# Designing a nanobody against an HptB-dependent anti anti-sigma factor

Target, the HptB-dependent secretion and biofilm anti anti-sigma factor of Marinagarivorans (possibly one domain): MIVEERENGKFILVLDDVFDFKRVEEFRACYEGISLEKSKEVSIDFTHTRYMDSSALGMLLNVKNYFKSSSATIKIVSVNEQIRKILTISRFDQRFVIE

Starting nanobody, numbered sequentially along the chain: QVQLVESGGRLVQTGGSLRLSCAASGDTGSIYSMGWFRQAPGKEREFVAAINWSGGKTYYADSVAGRFTISRDNAKNTVALQMNSLKPEDTAIYYCAANARDSSGRISRYWGQGTQVTVSS

Here is the predicted structure of the unmutated complex.
Amino acid sequence: MIVEERENGKFILVLDDVFDFKRVEEFRACYEGISLEKSKEVSIDFTHTRYMDSSALGMLLNVKNYFKSSSATIKIVSVNEQIRKILTISRFDQRFVIE
Amino acid sequence: QVQLVESGGRLVQTGGSLRLSCAASGDTGSIYSMGWFRQAPGKEREFVAAINWSGGKTYYADSVAGRFTISRDNAKNTVALQMNSLKPEDTAIYYCAANARDSSGRISRYWGQGTQVTVSS
Repeated sequence: MIVEERENGKFILVLDDVFDFKRVEEFRACYEGISLEKSKEVSIDFTHTRYMDSSALGMLLNVKNYFKSSSATIKIVSVNEQIRKILTISRFDQRFVIE
Repeated sequence: QVQLVESGGRLVQTGGSLRLSCAASGDTGSIYSMGWFRQAPGKEREFVAAINWSGGKTYYADSVAGRFTISRDNAKNTVALQMNSLKPEDTAIYYCAANARDSSGRISRYWGQGTQVTVSS
């Protein structure tokens, strides 16, 4: 997975094909590398992601907790239909901007 | 642009130790983090360890936590992976990776060529 910096304090965290418990530490390394002072928006990009497990929900919550002291908006973007259903059932649309 | 060169991969016995090194060159001032991935034959490339450039925080896959240590050499723009208590399942090609700003101003991932580590029983 990679981090892309865009203009105006926007960061995009591009996930791989699989987003599961084995990626916990890699995921933390990625988002903890984003400047809390510079970031205004962090998008977690599911364009390439076809699978996530139950631990992935907790991993997403950890991102939001990490940025809780900053002004950054945390978004979930480009999810497939199956992942969107999982996020909606888990009420993540109440906690994240999902686009 | 950033170029990465790994070194130090070789054959070692189970229970042995090995130190890998990765030298970064080019626009090294643009580096945000460096780390190690590995790929065993017939398996997908997997995360091993990373170090963030700001603050120096380290991260490890569960399979290597407590046995491997990633460190940064401040003077040389290098990272090292100290691998202790090696097991046959640690046999893989080890790749150095860096997240760094590219020529378009985006943060991108850069890869080295890989170094072979073989752990014999």

All structures and binding outcomes here are computed predictions, not experimental measurements.

## 1. R101Y/I107L

This pair of CDR3 substitutions is a predicted gain over the starting design. R101 forms a salt bridge with the target's strand residue E5, whereas Y101 hydrogen-bonds to it and rests against it. I107 touches target V3 and E5, while L107 keeps V3. In CDR1, the binder's Y32 also gains contact with target G33. Tyrosine may help by combining a polar tip with a broad ring, but neither substitution is isolated. The variant becomes the current lead.

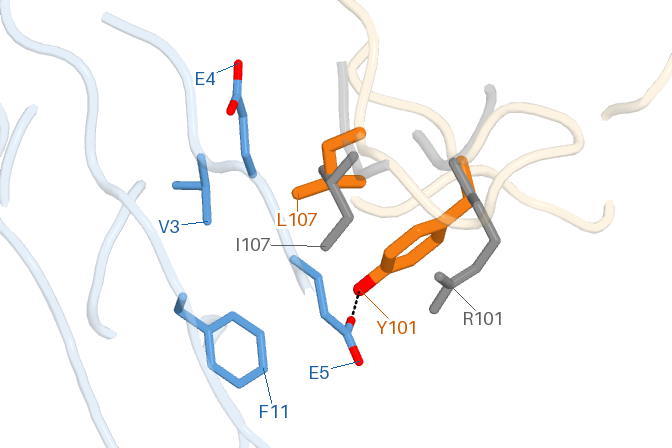
R101Y/I107L near target V3, E4, E5 and F11, with old side chains gray, new ones orange and target residues blue. Throughout, dashed lines are the polar contacts of just the one model drawn; only those that persist from model to model count as bonds in the text.

## 2. Y59H

By the model, Y59H is far less likely to bind. In CDR2, Y59 lies across the target's helix residues R28, A29 and E32 and hydrogen-bonds to E32. The variant cannot be placed reliably, perhaps because histidine lacks the reach to do both jobs.

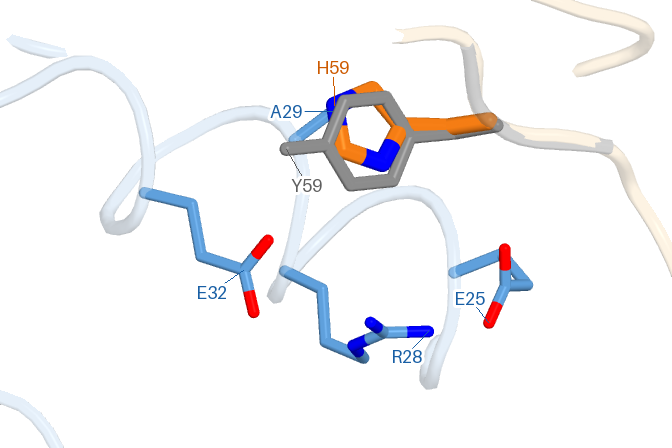
Y59H overlaid on the earlier pose, beside target E25, R28, A29 and E32.

## 3. R106K/R109I

A large predicted loss follows, with no dependable binding geometry. In CDR3, R106 only grazes target E5, while R109 hydrogen-bonds to the backbone of target M1. Lysine keeps the charge at 106, but an isoleucine side chain cannot donate that bond at 109. Either change could be responsible.

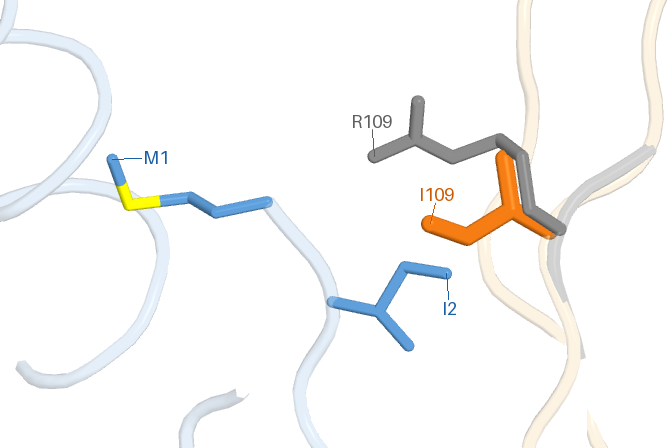
R109I overlaid on the earlier pose, beside target M1 and I2.

## 4. Y32H/Y59R

These substitutions are expected to reduce affinity sharply, and the complex becomes uncertain. In the current lead, the binder's Y32 touches target G33 and hydrogen-bonds to the backbone of C30, G33 and I34. Histidine is smaller and more polar. Arginine at 59 might pair with target E32, but it removes the ring and brings positive charge near target R28. The two effects cannot be separated.

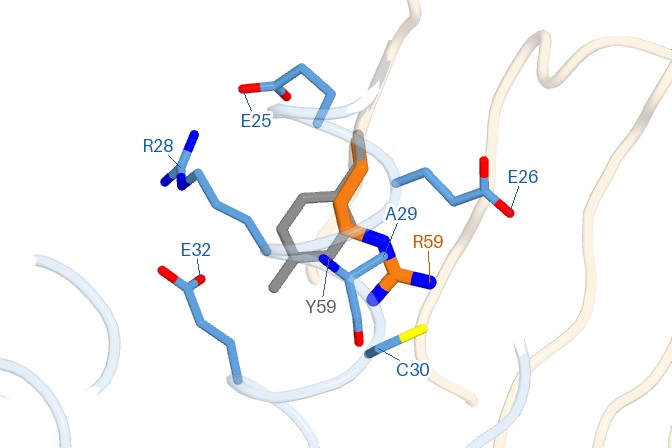
Y59R overlaid on the earlier pose, along the target helix from E25 to E32.

## 5. N52R

The model makes N52R much less likely to bind and finds no convincing placement for it. N52, in CDR2, hydrogen-bonds to the backbone of target A29. A long, charged arginine may be hard to accommodate so close to the helix.

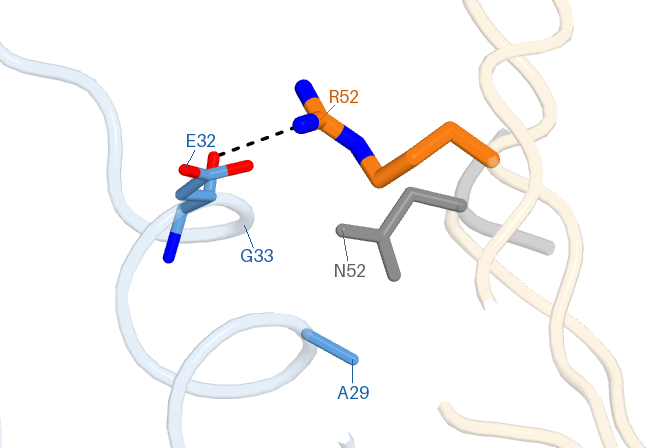
N52R beside target A29, E32 and G33.

## 6. N52D/Y59I

Together these give a large predicted loss and an unresolved binding mode. Aspartate cannot donate asparagine's hydrogen bond to target A29, and it adds negative charge near target E32. Isoleucine has neither Y59's flat face nor its hydroxyl for E32. Both are plausible causes.

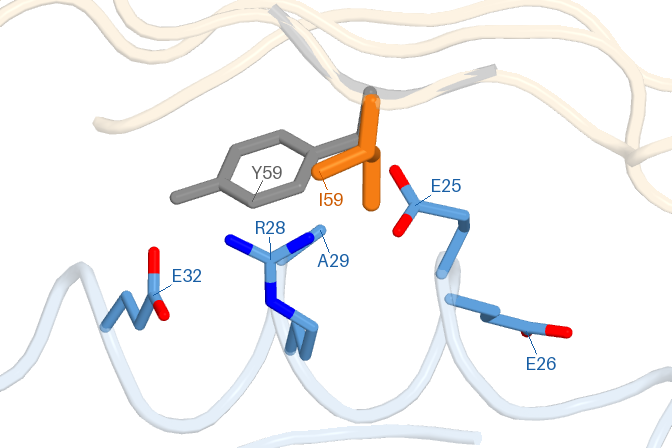
Y59I overlaid on the earlier pose, beside target E25, E26, R28, A29 and E32.

## 7. L107D

Expected affinity falls steeply with L107D, which has no trustworthy modelled complex. L107 makes a hydrophobic contact with target V3. Aspartate probably suits this site poorly, since it puts a charge against valine and near the target's acidic E4 and E5.

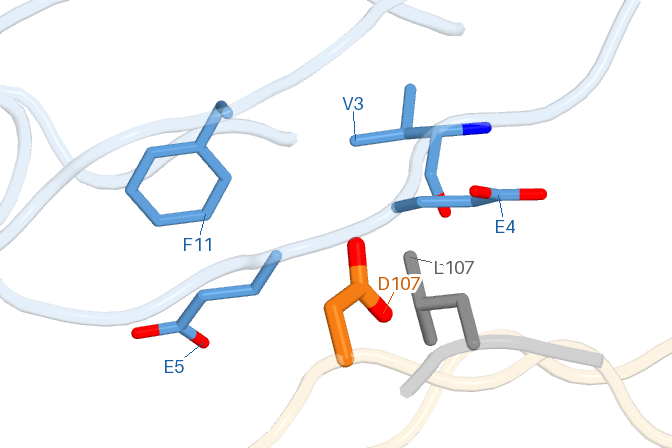
L107D beside target V3, E4, E5 and F11.

## 8. G105L

G105L is a large predicted loss. This CDR3 glycine scarcely reaches target E5, so the contacts do not explain why the variant's placement becomes uncertain. The loop may need glycine's small size or its freedom to adopt unusual backbone angles.

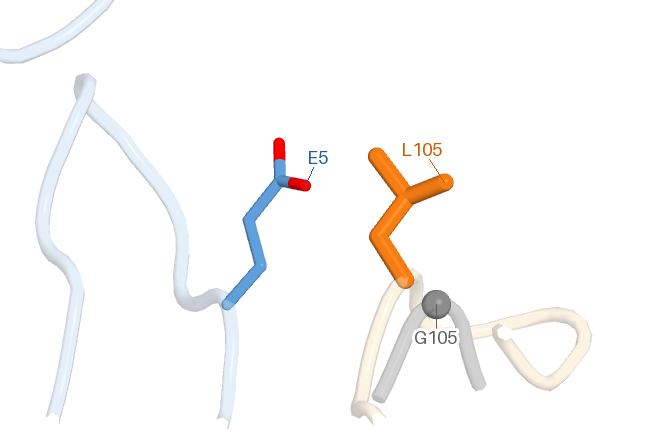
G105L overlaid on the earlier pose, near target E5.

## 9. R106L

With R106L, binding is far less likely by the model, and no reliable arrangement emerges. R106's marginal contact with target E5 offers little explanation. The arginine may support the loop's shape or complement the acidic strand from a distance.

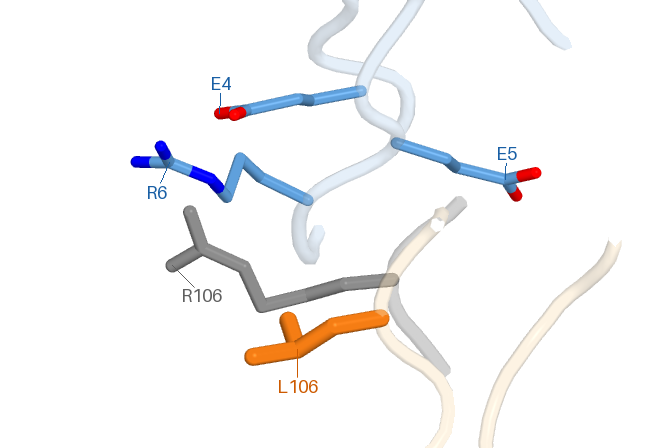
R106L overlaid on the earlier pose, near target E4, E5 and R6.

## 10. Y32F/N52D

This combination is expected to reduce affinity greatly, leaving the binder's position in doubt. Phenylalanine keeps the ring at binder position 32 but lacks the hydroxyl for bonding to the target backbone. Aspartate again removes the hydrogen-bond donor facing target A29. This variant alone cannot apportion the loss.

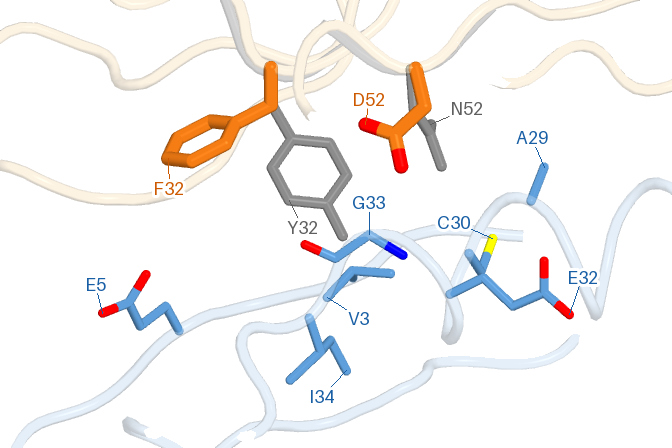
Y32F/N52D overlaid on the earlier pose, near target V3, E5, A29, C30, E32, G33 and I34.

## 11. L107F

The outcome is a large predicted loss, without a credible bound structure. Phenylalanine is hydrophobic like leucine, but its rigid ring may not fit against target V3. Taken with L107D, this suggests that position 107 selects for shape as well as nonpolar character.

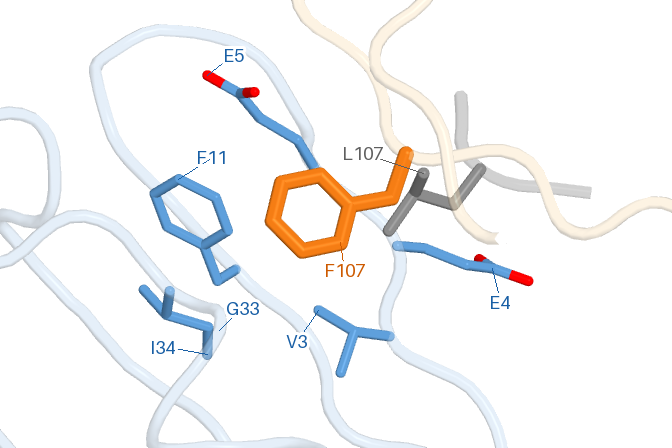
L107F beside target V3, E4, E5, F11, G33 and I34.

## 12. Y32F

On its own, Y32F is expected to enhance affinity greatly. The hydrogen bonds to the backbone of target C30, G33 and I34 disappear, while the ring keeps G33 and now also lies against V3 and I34. This hydrophobic patch seems to suit a bare ring better than one carrying a hydroxyl, which is costly to strip of water. The result also implicates N52D in variant 10's loss. Y32F joins the current lead.

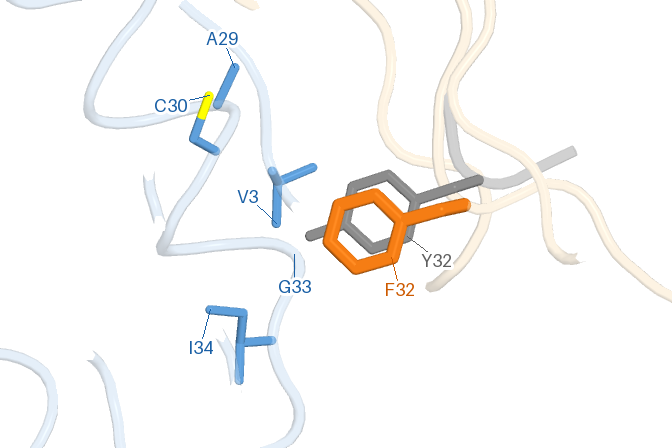
Y32F among target V3, A29, C30, G33 and I34.

## 13. N52I

N52I is much less likely to bind than the new lead, according to the model. It gives up the hydrogen bond to target A29, and the uncertain complex shows nothing dependable in exchange. Isoleucine branches right next to the backbone, which may crowd the helix or strain CDR2.

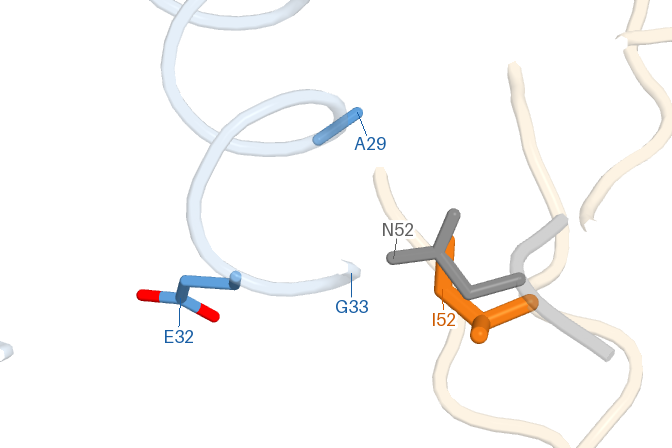
N52I beside target A29, E32 and G33.

## 14. N99I

A large predicted loss accompanies N99I. In CDR3, N99 touches target V3, whereas I99 meets I2 instead. The binder's F32 also loses contact with target I34. An unfavorable approach between framework E44 and target D17 disappears, but that relief evidently falls short. The branched side chain may disturb the fit around V3 and I34.

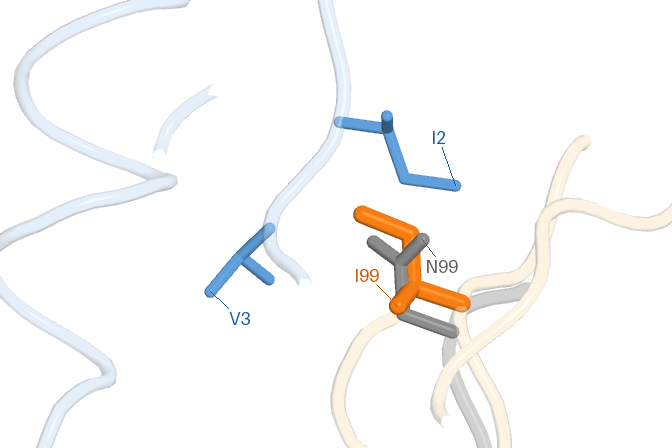
N99I beside target I2 and V3.

## 15. K57N/Y59N

These CDR2 substitutions are expected to reduce affinity severely, and the model cannot settle on a placement. K57 sits near the like-charged target R28 but forms a salt bridge with target E32. Asparagine removes both the repulsion and the bridge. At 59, it is probably too small to cover target E25, R28, A29 and E32 as tyrosine does in the current lead. Their separate costs are unknown.

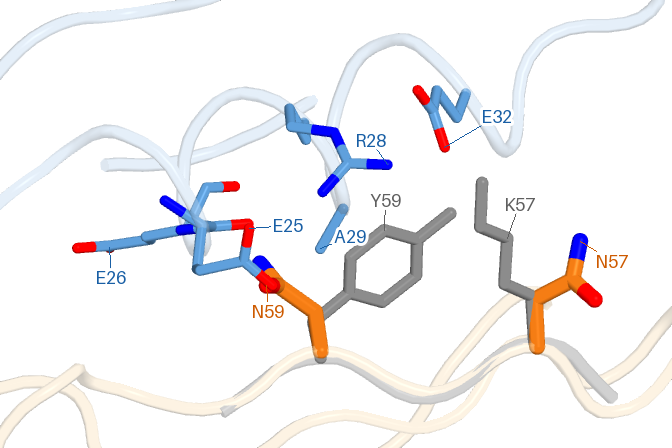
K57N/Y59N overlaid on the earlier pose, beside target E25, E26, R28, A29 and E32.

## 16. R109N

By the model, R109N is less likely to bind. Both residues touch target I2, but the backbone hydrogen bond moves from target M1 to V3. The binder's Y101 also stops resting against target E5. The shorter side chain may shift CDR3 along the strand, so that the replacement bond does not compensate.

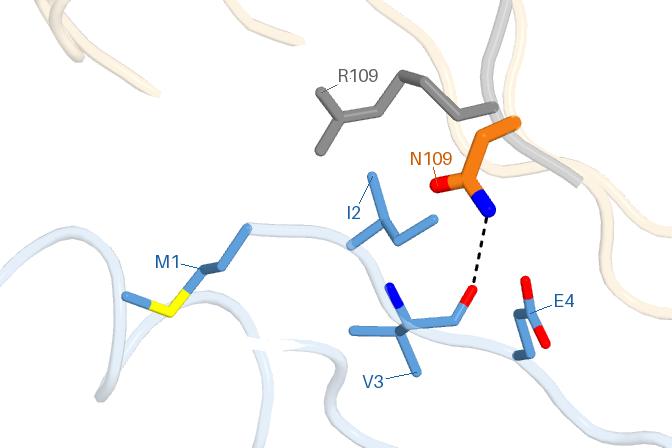
R109N beside target M1, I2, V3 and E4.

## 17. N52L

N52L yields a predicted gain and is carried forward. Leucine trades the hydrogen bond to target A29 for close contact with target E32 and G33, so that bond is dispensable. Isoleucine lost heavily on the same lead, which suggests that shape decides the outcome. Leucine branches one carbon farther out, as asparagine does, and carries no charge, unlike aspartate or arginine.

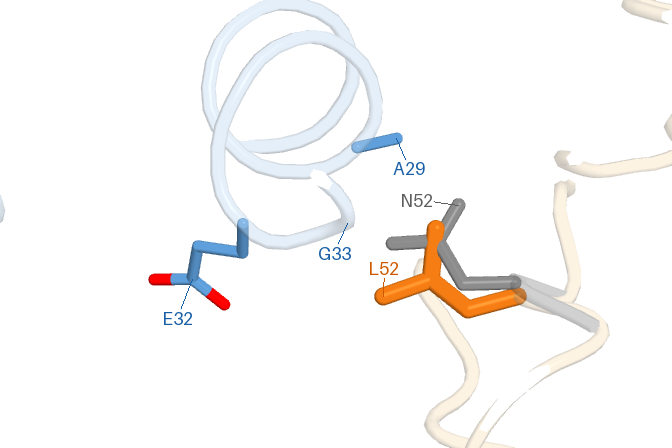
N52L beside target A29, E32 and G33.

## What the target favors

The best design carries Y32F/N52L/R101Y/I107L. It is a large predicted gain over the start, with a confidently modelled interface.

Its sequence is: QVQLVESGGRLVQTGGSLRLSCAASGDTGSIFSMGWFRQAPGKEREFVAAILWSGGKTYYADSVAGRFTISRDNAKNTVALQMNSLKPEDTAIYYCAANAYDSSGRLSRYWGQGTQVTVSS

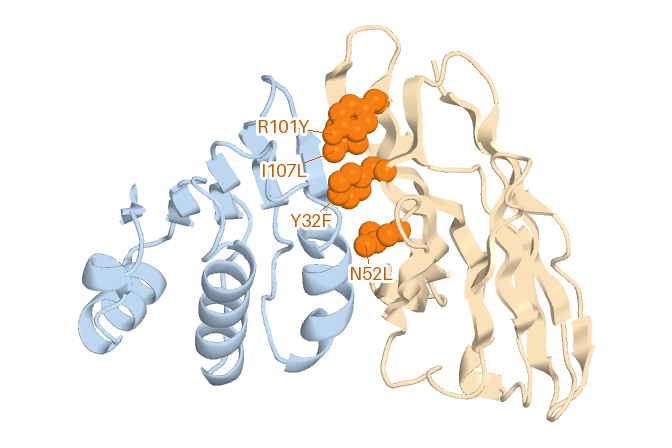
The final complex, with the target pale blue, the binder pale orange and the changed side chains as orange spheres.

On the target's helix and the loop after it, the predictions favor well-fitted rings and nonpolar side chains. The binder's F32 covers V3, G33 and I34, and its L52 meets E32 and G33. Binder Y59 spans the helix and hydrogen-bonds to target E32, which also pairs with binder K57. Framework F37 and F47, never varied, cover target E26, with F47 also reaching E25.

Along the target's N-terminal strand, the predictions favor leucine at binder position 107, which in the final model touches V3, E4, E5 and F11 and makes a backbone-to-backbone hydrogen bond with E5. Binder Y101 supplies a ring and hydrogen bond for E5, N99 fits against V3, and the long R109 reaches M1 and I2.

The predictions argue against charge or isoleucine at binder position 52, aspartate or phenylalanine at 107, isoleucine at 99 and asparagine at 109. Every variant replacing Y59 also loses, although only histidine is tried alone. Leucine at 105 or 106 is disfavored too, so even residues with little target contact can matter.